# Recognition of an amidohydrolase surface by a helical minibinder

A tryptophan near the end of the target chain was the landmark of this site, offering a broad aromatic face on a helix of mixed nonpolar and charged residues. The target was adenosylcobinamide amidohydrolase from Paenibacillus, and its partner was a 75-residue minibinder. All structures and binding outcomes described here were computed, not measured.

Target sequence: MATPFLIEKETEYASTAWPGLVLKKGDRHLLLQAPGPFEAMGSAVYGGGVTRLRRMANIYVDKNYDCSDPVRDVAEWLREWRYPVDTTAGLLTAVQLKHASVMEEKNGEAAVFCCVTAGTSNAAKAGSERTTYPAYRPGTVNIILMIDAKLTQAAMVNVIMTAVEAKAAALADLDVRDAENGLVATGTTSDAIMLGVSQSAAYPVEHMYAGTATDLGAMVGRAVYGAVKEGLLTAWAERH

Starting binder sequence: MDLEAFKQSQDYRNLRELFRLQPPNAGLTPAEIDAHMDDLIDQVDPDFADLPDDEETTLAFNKAMGYAIIRHARQ

A model of the two together, with the target as the first chain:
């Protein structure tokens, strides 16, 4: 799809799949702004879980960032930027925001918009024996996934399952490995995903399923797989 | 590393995959992708022809190729 902030001075990307959905790039964050409220589910360090939002922020912090109280830090940054703290979720990333990848797809049943910042530090295979860490750290693969459609709550969980499968497939296909043990990674120690769903009346079908080979699940899978790969490849190409 | 060795490398496969992932390139055949990659290499390689064959030069070449790929997709 596109890396909208890599080459040019552009600071906004308007979704082609979901009119009114906008991704904005500031100095230290990406802001996803929806045209209305959406139901959300995910693992954002600030404002995650099951909630109702209007915005999501993916916030850059450098590798030396002190993660002792990231919830407080995010709340303070949101206030500084004048974003309402009760309707904005915040993710933290150590990946440069110019490498953000956007993949989107639309048909008669849904629109899917995916934005990813991705890197390979702290890559690991789920279930392997390895060193573990007790504390939170900034995300290495952060996925913001937006769907303009009606979904049941069960379908929202199924979307997240399919998105994680697509991420793992992208890592495997790019041969991303855990530096500690050499195993093919399925994620990183600090990945995050946030799903937002419009529940829009513009799409009359309510999706009850989003498994890998369902119509909606395939759209999700392609968008996440492509965005994770592109995000990783652009970051890989630019390393210093 | 010579151009033939580069085209056998993982770096080339990564850059080729980056090219393939760009939406305007959906529907290109493998041969068309290879031809476009050759054209992009020809555009970028002259800036690196006189530099040492070391890790720093390789990283800079890969970066320049990544930008050329993205720029190509945007016209």
């Amino acid at each position: 799809m596109a890396t909208p902030f890599l080459i040019e001075k552009e600071t906004e990307y308007a979704s082609t799949a979901w009119p009114g959905l906008v991704l904005k790039k500031g100095d230290r964050h990406l802001l996803l702004q929806a045209p209305g409220p959406f139901e959300a589910m995910g693992s954002a360090v600030y404002g995650g879980g099951v909630t109702r939002l209007r915005r999501m922020a993916n916030i850059y912090v450098d590798k030396n960032y002190d993660c002792s109280d990231p919830v407080r830090d995010v709340a303070e940054w949101l206030r500084e930027w004048r974003y309402p703290v009760d309707t904005t979720a915040g993710l933290l990333t150590a990946v440069q925001l110019k490498h953000a990848s956007v993949m989107e797809e639309k048909n008669g049943e849904a629109a899917v918009f995916c934005c990813v910042t991705a890197g390979t530090s702290n890559a690991a295979k789920a279930g392997s024996e390895r060193t573990t860490y007790p504390a939170y750290r900034p995300g290495t693969v952060n996925i913001i996934l937006m769907i303009d459609a009606k979904l049941t709550q069960a379908a929202m969980v199924n979307v997240i399952m399919t998105a994680v499968e697509a991420k793992a497939a992208a890592l495997a296909d790019l041969d991303v490995r855990d530096a500690e043990n050499g195993l093919v990674a399925t994620g990183t120690t600090s990945d995050a995903i946030m799903l937002g769903v419009s529940q829009s009346a513009a799409y009359p079908v309510e999706h009850m399923y989003a498994g890998t080979a369902t119509d909606l699940g395939a759209m999700v899978g392609r968008a996440v797989y492509g965005a994770v790969k592109e995000g990783l490849l652009t970051a890989w190409a630019e390393r210093h | 590393m010579d151009l033939e060795a580069f085209k056998q490398s993982q770096d080339y496969r990564n850059l080729r995959e980056l090219f393939r992932l760009q939406p305007p390139n959906a529907g290109l055949t493998p041969a068309e992708i290879d031809a476009h990659m050759d054209d992009l290499i020809d555009q970028v390689d002259p800036d690196f022809a006189d530099l040492p064959d070391d890790e720093e030069t390789t990283l800079a070449f890969n970066k320049a190729m990544g930008y050329a790929i993205i720029r190509h997709a945007r016209q």

In the starting model, binder helix 2 set D11, N14 and L15 against that tryptophan, W236. Binder L18 lay on target L233 and T234, while E17, L21 and the loop residue Q22 met the target's charged pair, K229 and E230. Binder helix 4 reached from target W236 and E238 to the target's N-terminal loop, around L6 and I7. Each candidate was made by substitution in the running best binder and compared with it.

## 1. H36Q and D42R

With H36Q and D42R, the binder was predicted to outperform the starting design. Both positions lay in helix 3, and neither touched the target steadily before or after. Elsewhere, binder P23 shifted from target M1 to A2, and binder K63 lost its salt bridge to target E238. These contacts did not explain the gain. Both substitutions were carried forward.

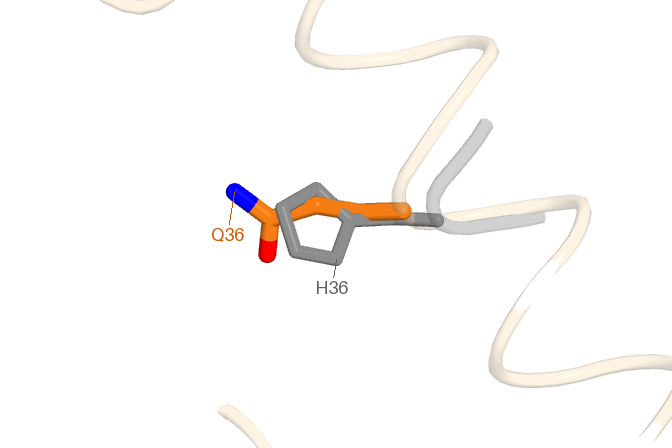
H36Q, with the old side chain gray and the new one orange; target residues, blue in close-ups, are too distant to be drawn here. Each close-up shows one of several predicted models, with close polar atoms joined by dashes; the text goes by what most predictions agree on, which may be fewer bonds.

## 2. N14W, I70F, R71L and R74V

The predicted effect of N14W, I70F, R71L and R74V was reduced target engagement. Binder W14 kept the asparagine's contacts with target L233 and W236, reached L174, V176 and L232, and hydrogen-bonded to the L174 backbone. Binder F70 added target L6 and T234 to its contact with I7.

However, L71 only grazed target I7, where arginine had packed, and V74 gave up target M1 and a hydrogen bond to the T3 backbone. Binder K63 and Y67 also lost contacts with target E238. These losses may have outweighed the added aromatic packing, and the candidate was dropped.

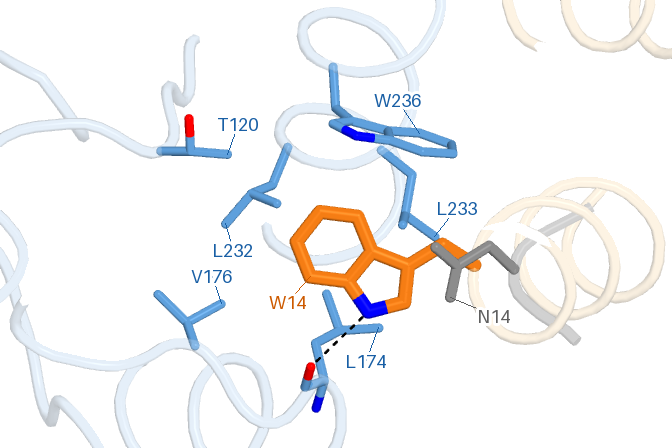
N14W among target L174, V176, L232, L233 and W236.

## 3. N14D, L15F, K63N and R74H

Modelling N14D, L15F, K63N and R74H suggested much poorer binding. In the running best, binder N14 and L15 rested on target W236, K63 met target A237 and E238, and R74 held the target's N-terminus. The candidate could not be placed reliably, so its contacts were unknown and no single substitution could be blamed.

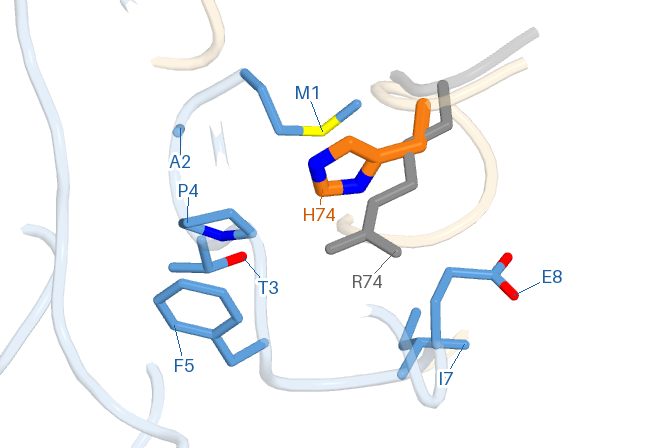
R74H laid onto the earlier design's pose, beside target M1, A2, T3 and E8.

## 4. E17D and K63I

A binder carrying E17D and K63I was predicted to fall far short of the running best, and no dependable complex emerged. Binder E17 had formed a salt bridge with target K229, and binder K63 had lain against target E238. Aspartate keeps the charge but shortens the reach, while isoleucine removes a positive charge beside an acid. Either could have mattered.

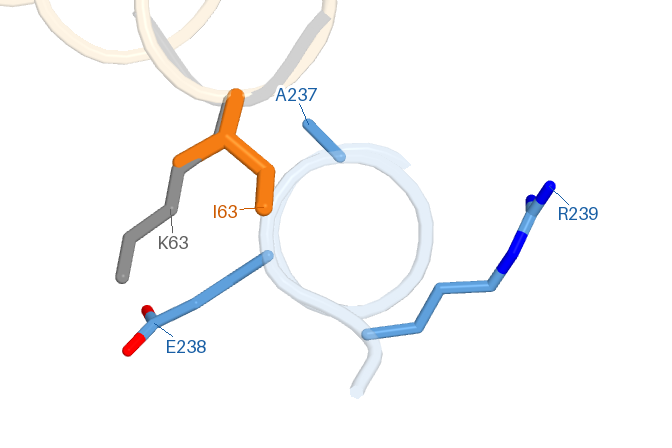
K63I superposed on the earlier pose, with target A237, E238 and R239.

## 5. D11K, N14M, N62W and G66F

Computed engagement fell sharply with D11K, N14M, N62W and G66F. On helix 4, W62 kept target W236 and added A237, and F66 covered target L6, T234 and A237, where glycine had scarcely reached A237. On helix 2, M14 retained the asparagine's partners, but K11 and L15 no longer packed against target W236, and E17 lost target L233. Added bulk on one helix may have unseated the other, although the substitutions were not separated.

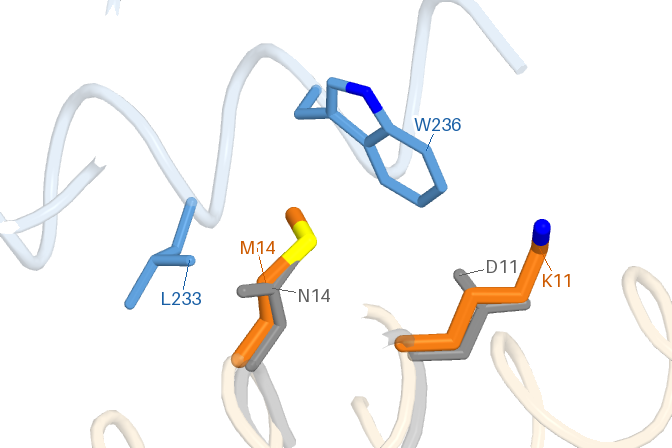
N14M and D11K beside target L233 and W236.

## 6. N14E

Evaluation of N14E alone predicted much poorer binding. The neutral asparagine had rested on target L233 and W236, whereas the glutamate candidate had no well-defined bound position. A plausible cause was the cost of stripping water from a carboxylate against nonpolar side chains. The aspartate in candidate 3 may have carried the same penalty.

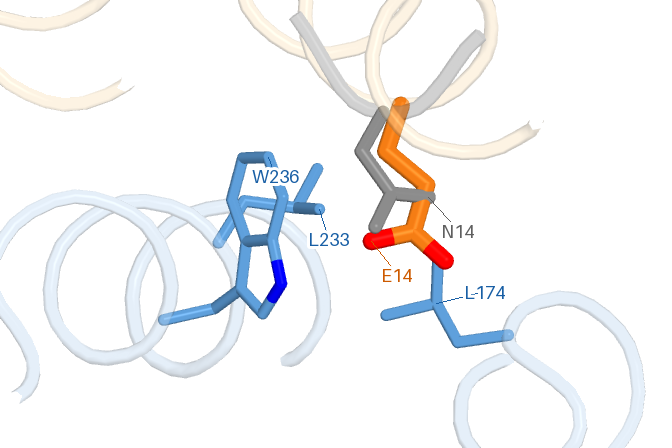
N14E laid onto the earlier pose, near target L174, L233 and W236.

## 7. N14V, R20Q, L59S and R74H

With N14V, R20Q, L59S and R74H, the binder was expected to underperform the running best by a wide margin. R20Q removed a positive charge near target K229, in principle a relief. The other substitutions, however, replaced residues that had touched target L233 and W236, H240, and M1 and T3, respectively. No trustworthy pose remained to show which mattered.

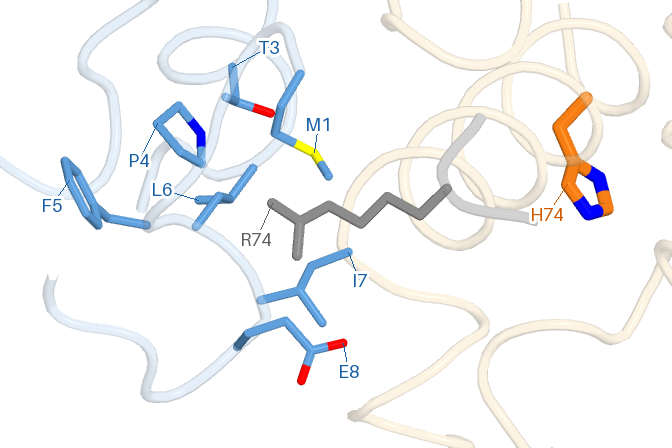
R74H overlaid on the earlier pose, with target M1, T3, P4 and E8.

## 8. G66L

The predicted effect of G66L was greatly improved engagement. Glycine, lacking a side chain, had only brushed target A237 from helix 4. Leucine packed against target L6, T234, A237 and E238, with no contacts gained or lost elsewhere. It probably filled a gap between the target's helix and N-terminal loop, and may also have steadied the binder's own helix. Phenylalanine had reached much the same surface in candidate 5, but it was bulkier and came with three other changes. The G66L candidate became the running best.

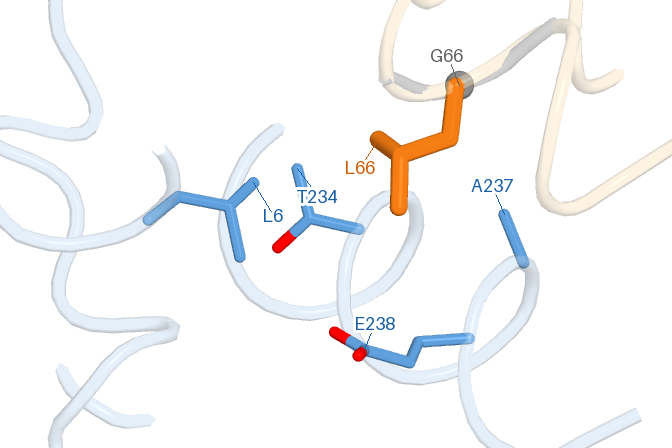
G66L with target L6, T234, A237 and E238.

## 9. E17Q, L21R, K63L and I70Y

Modelling E17Q, L21R, K63L and I70Y pointed to far weaker binding, with no reliable placement. E17Q removed the acid paired with target K229, and L21R put a positive charge where leucine had lain on that lysine and E230. Together they may have turned attraction into repulsion, though the changes at binder K63 and I70, facing target E238 and I7, could also have contributed.

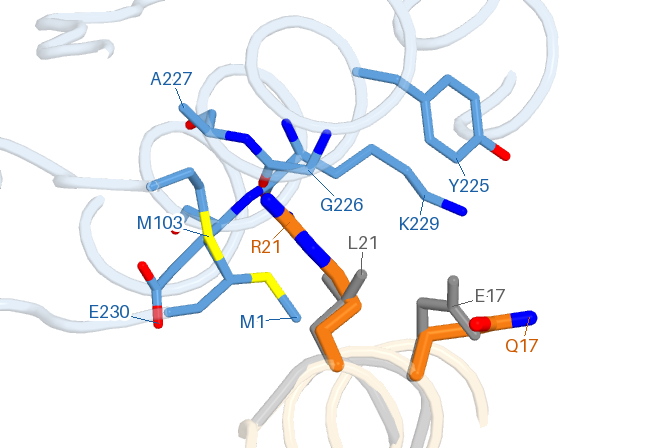
L21R and E17Q laid onto the earlier pose, near target G226, K229 and E230.

## 10. L59P

Assessed alone, L59P was predicted to underperform the running best. Proline touched target H240 as leucine had, and binder N62 gained a hydrogen bond to the H240 backbone. Proline restricts the backbone and might have altered helix 4, but the contacts did not account for the decline. Leucine stayed in the running best.

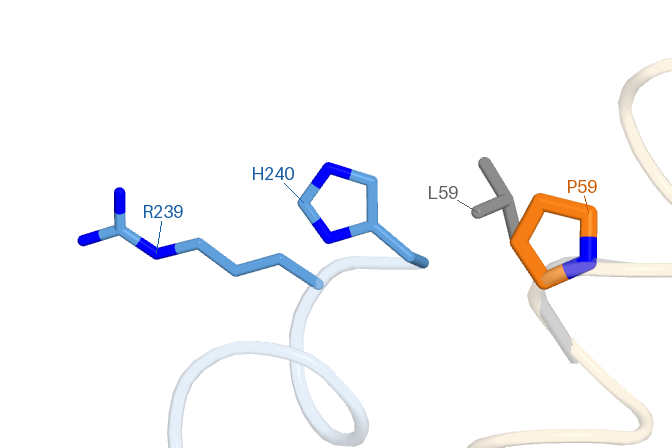
L59P beside target R239 and H240.

## 11. E17Q, L18V, K63F and Y67R

Predicted engagement was greatly reduced by E17Q, L18V, K63F and Y67R, and the bound arrangement became uncertain. The set removed the charge facing target K229, shortened the side chain on target L233 and T234, and replaced the lysine beside target E238. It also removed binder Y67, whose ring had lain on target L6 and I7 while the residue hydrogen-bonded to E238. Arginine would probably be a poor match for that nonpolar patch.

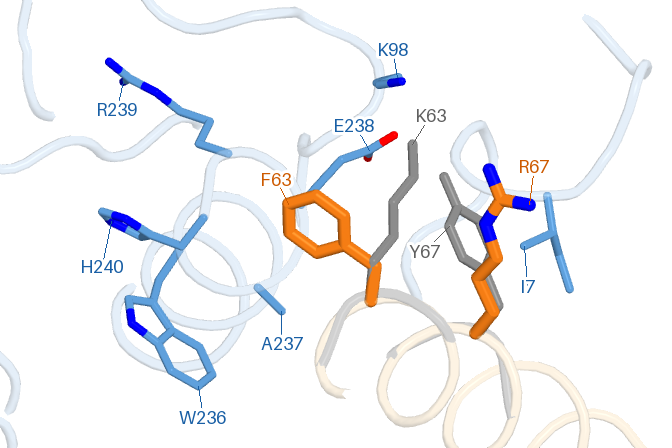
Y67R and K63F superposed on the earlier pose, with target I7, K98, A237 and E238.

## 12. P30E

The calculation for P30E suggested poorer binding. Neither proline nor glutamate at this helix 3 position made lasting contact with the target, so the interface offered no explanation. An indirect effect on the binder's shape or charge was possible.

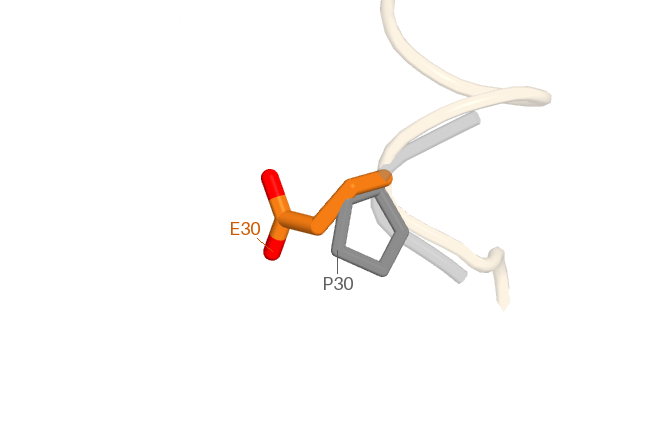
P30E, with no target residue near enough to be drawn.

## 13. D11M, L18V, L21V and I70K

A binder with D11M, L18V, L21V and I70K was predicted to trail far behind the running best, and it yielded no credible complex. Valine is shorter than leucine and less suited to helices, so packing along target K229, E230, L233 and T234 may have suffered. I70K also placed a charge where isoleucine had met target I7, and D11M changed a partner of target W236. Their individual effects remained unknown.

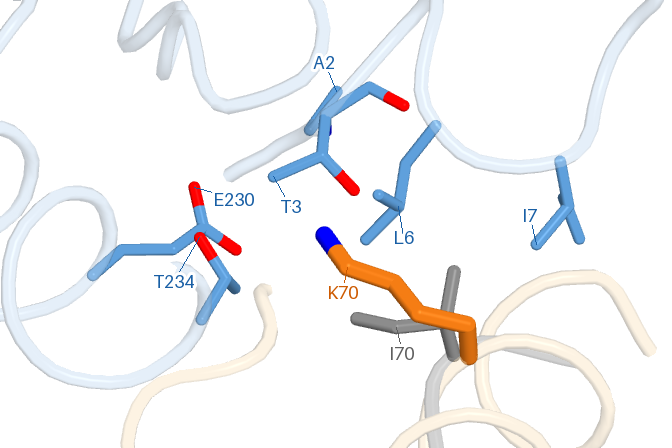
I70K laid onto the earlier pose, near target L6, I7, E230 and T234.

## 14. Q22E and L66E

The computed effect of Q22E and L66E was a large loss of engagement, leaving the pose unresolved. Binder Q22 had hydrogen-bonded to target E230, and binder L66 had nestled among target L6, T234, A237 and E238. Each substitution thus introduced an acid beside a target glutamate. Repulsion was a likely cause, perhaps compounded by burial of charge at position 66.

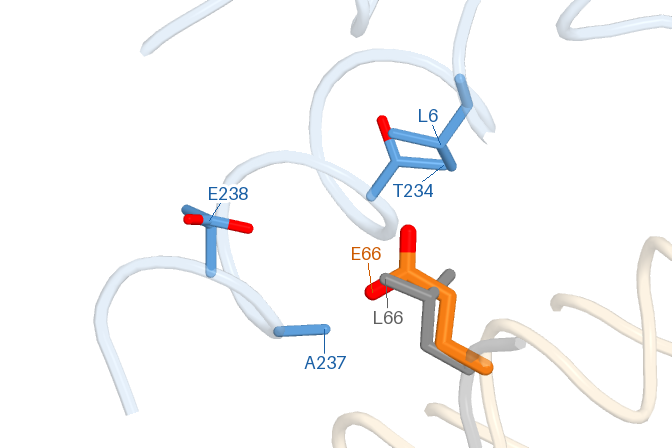
L66E with target L6, T234, A237 and E238.

## 15. E17W, L18H, L59Q and K63I

Modelling E17W, L18H, L59Q and K63I suggested far poorer binding and gave no dependable contacts. Tryptophan could not reproduce the salt bridge to target K229, and histidine was more polar than the leucine that had covered target L233 and T234. These were plausible liabilities, but the binder residues facing target H240 and E238 had changed too.

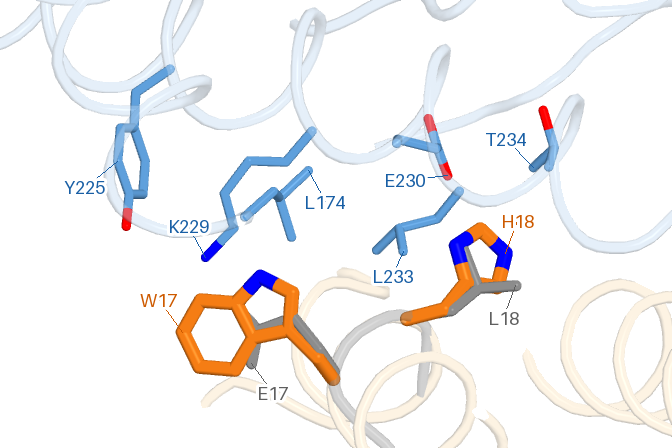
E17W and L18H overlaid on the earlier pose, with target K229, E230, L233 and T234.

## 16. D11Y, N14W, P23M and Y67F

With D11Y, N14W, P23M and Y67F, the binder was predicted to perform far below the running best and could not be positioned with confidence. Two large rings replaced small side chains on target W236 and may have crowded it. Y67F removed the hydroxyl available to target E238, while P23M altered a loop residue touching target M1. None of these effects was isolated.

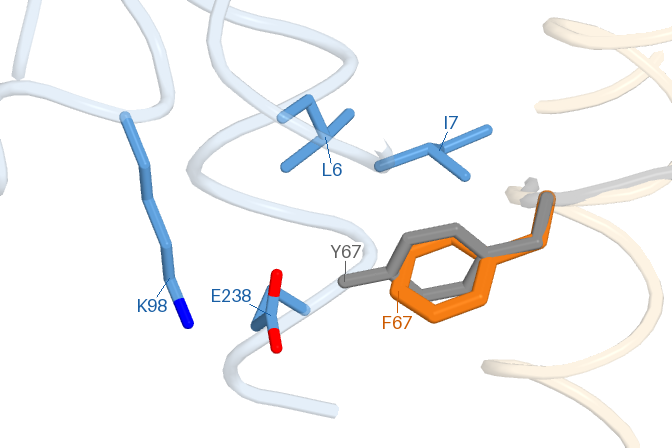
Y67F beside target L6, I7, K98 and E238.

## 17. N14L, D45E, L59P and A60R

Predicted engagement improved with N14L, D45E, L59P and A60R. Binder L14 lay on target L233 and W236 as asparagine had, P59 kept the contact with target H240, and positions 45 and 60 had no steady partners before or after. Binder N62 gained packing on target H240 and a hydrogen bond to its backbone, and the backbones of binder K63 and target A237 became hydrogen-bonded.

Leucine, close to asparagine in shape but nonpolar, may have suited this patch. The credit was uncertain, however: other sets with hydrophobic residues at position 14 had fared poorly, as had L59P alone. All four substitutions were carried forward.

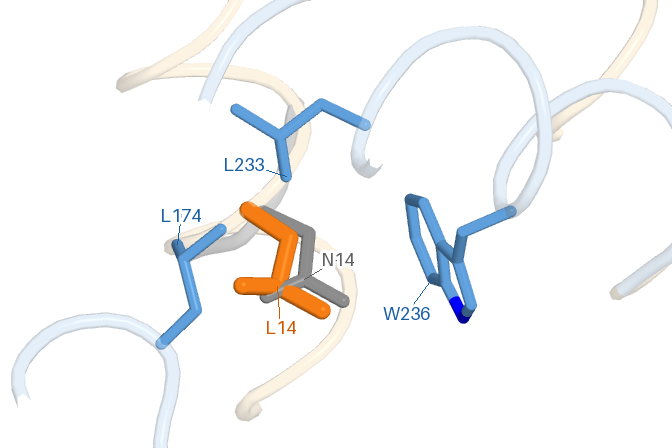
N14L with target L174, L233 and W236.

## 18. L15D, N62H, K63L and Y67T

Evaluation of L15D, N62H, K63L and Y67T predicted much weaker binding, without a reliable pose. L15D put an acid where leucine had met target W236, and Y67T removed the ring spanning target L6, I7 and E238. Either may have been costly, as may the changes to the binder residues holding target A237, E238 and H240. The running best was retained.

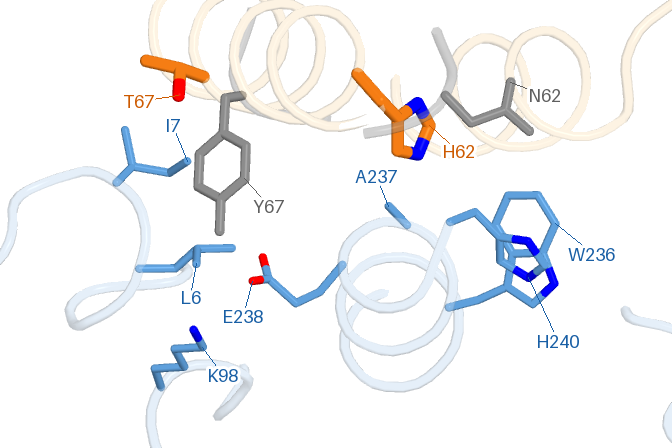
Y67T and N62H laid onto the earlier pose, with target L6, I7, W236, E238 and H240.

## The final design

Candidate 17 was the best overall and was predicted to bind far better than the start, with a confidently modelled interface. It carried N14L, H36Q, D42R, D45E, L59P, A60R and G66L.

Final binder sequence: MDLEAFKQSQDYRLLRELFRLQPPNAGLTPAEIDAQMDDLIRQVEPDFADLPDDEETTPRFNKAMLYAIIRHARQ

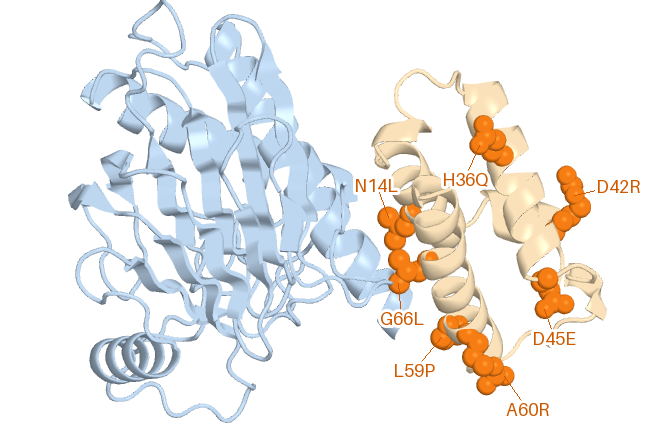
The final complex, with the target pale blue, the binder pale orange and side chains that differ from the start as orange spheres.

## What the target asked of a binder

The predictions most clearly favored leucine at binder position 66, against target T234, A237 and E238. Around target L233, T234 and W236, they favored designs with leucine at binder positions 15 and 18 and asparagine or leucine at 14, with D11 alongside.

The favored designs also kept binder E17 paired with target K229, L21 across target K229 and E230, and Q22 hydrogen-bonded to E230. On helix 4, N62 and K63 held the target's C-terminal end, Y67 linked target L6 and I7 to E238, and I70, R71 and R74 met the target's N-terminal loop. These residues were changed only in groups, so the need for each remained an inference.

The predictions disfavored glutamate at binder position 14 and, less directly, acids at 15, 22 and 66, shortened or polar replacements for the helix 2 leucines, and loss of the salt bridge to target K229. They also argued against adding several large aromatic side chains at once, since the new packing, where it could be modelled, came with the loss of existing contacts.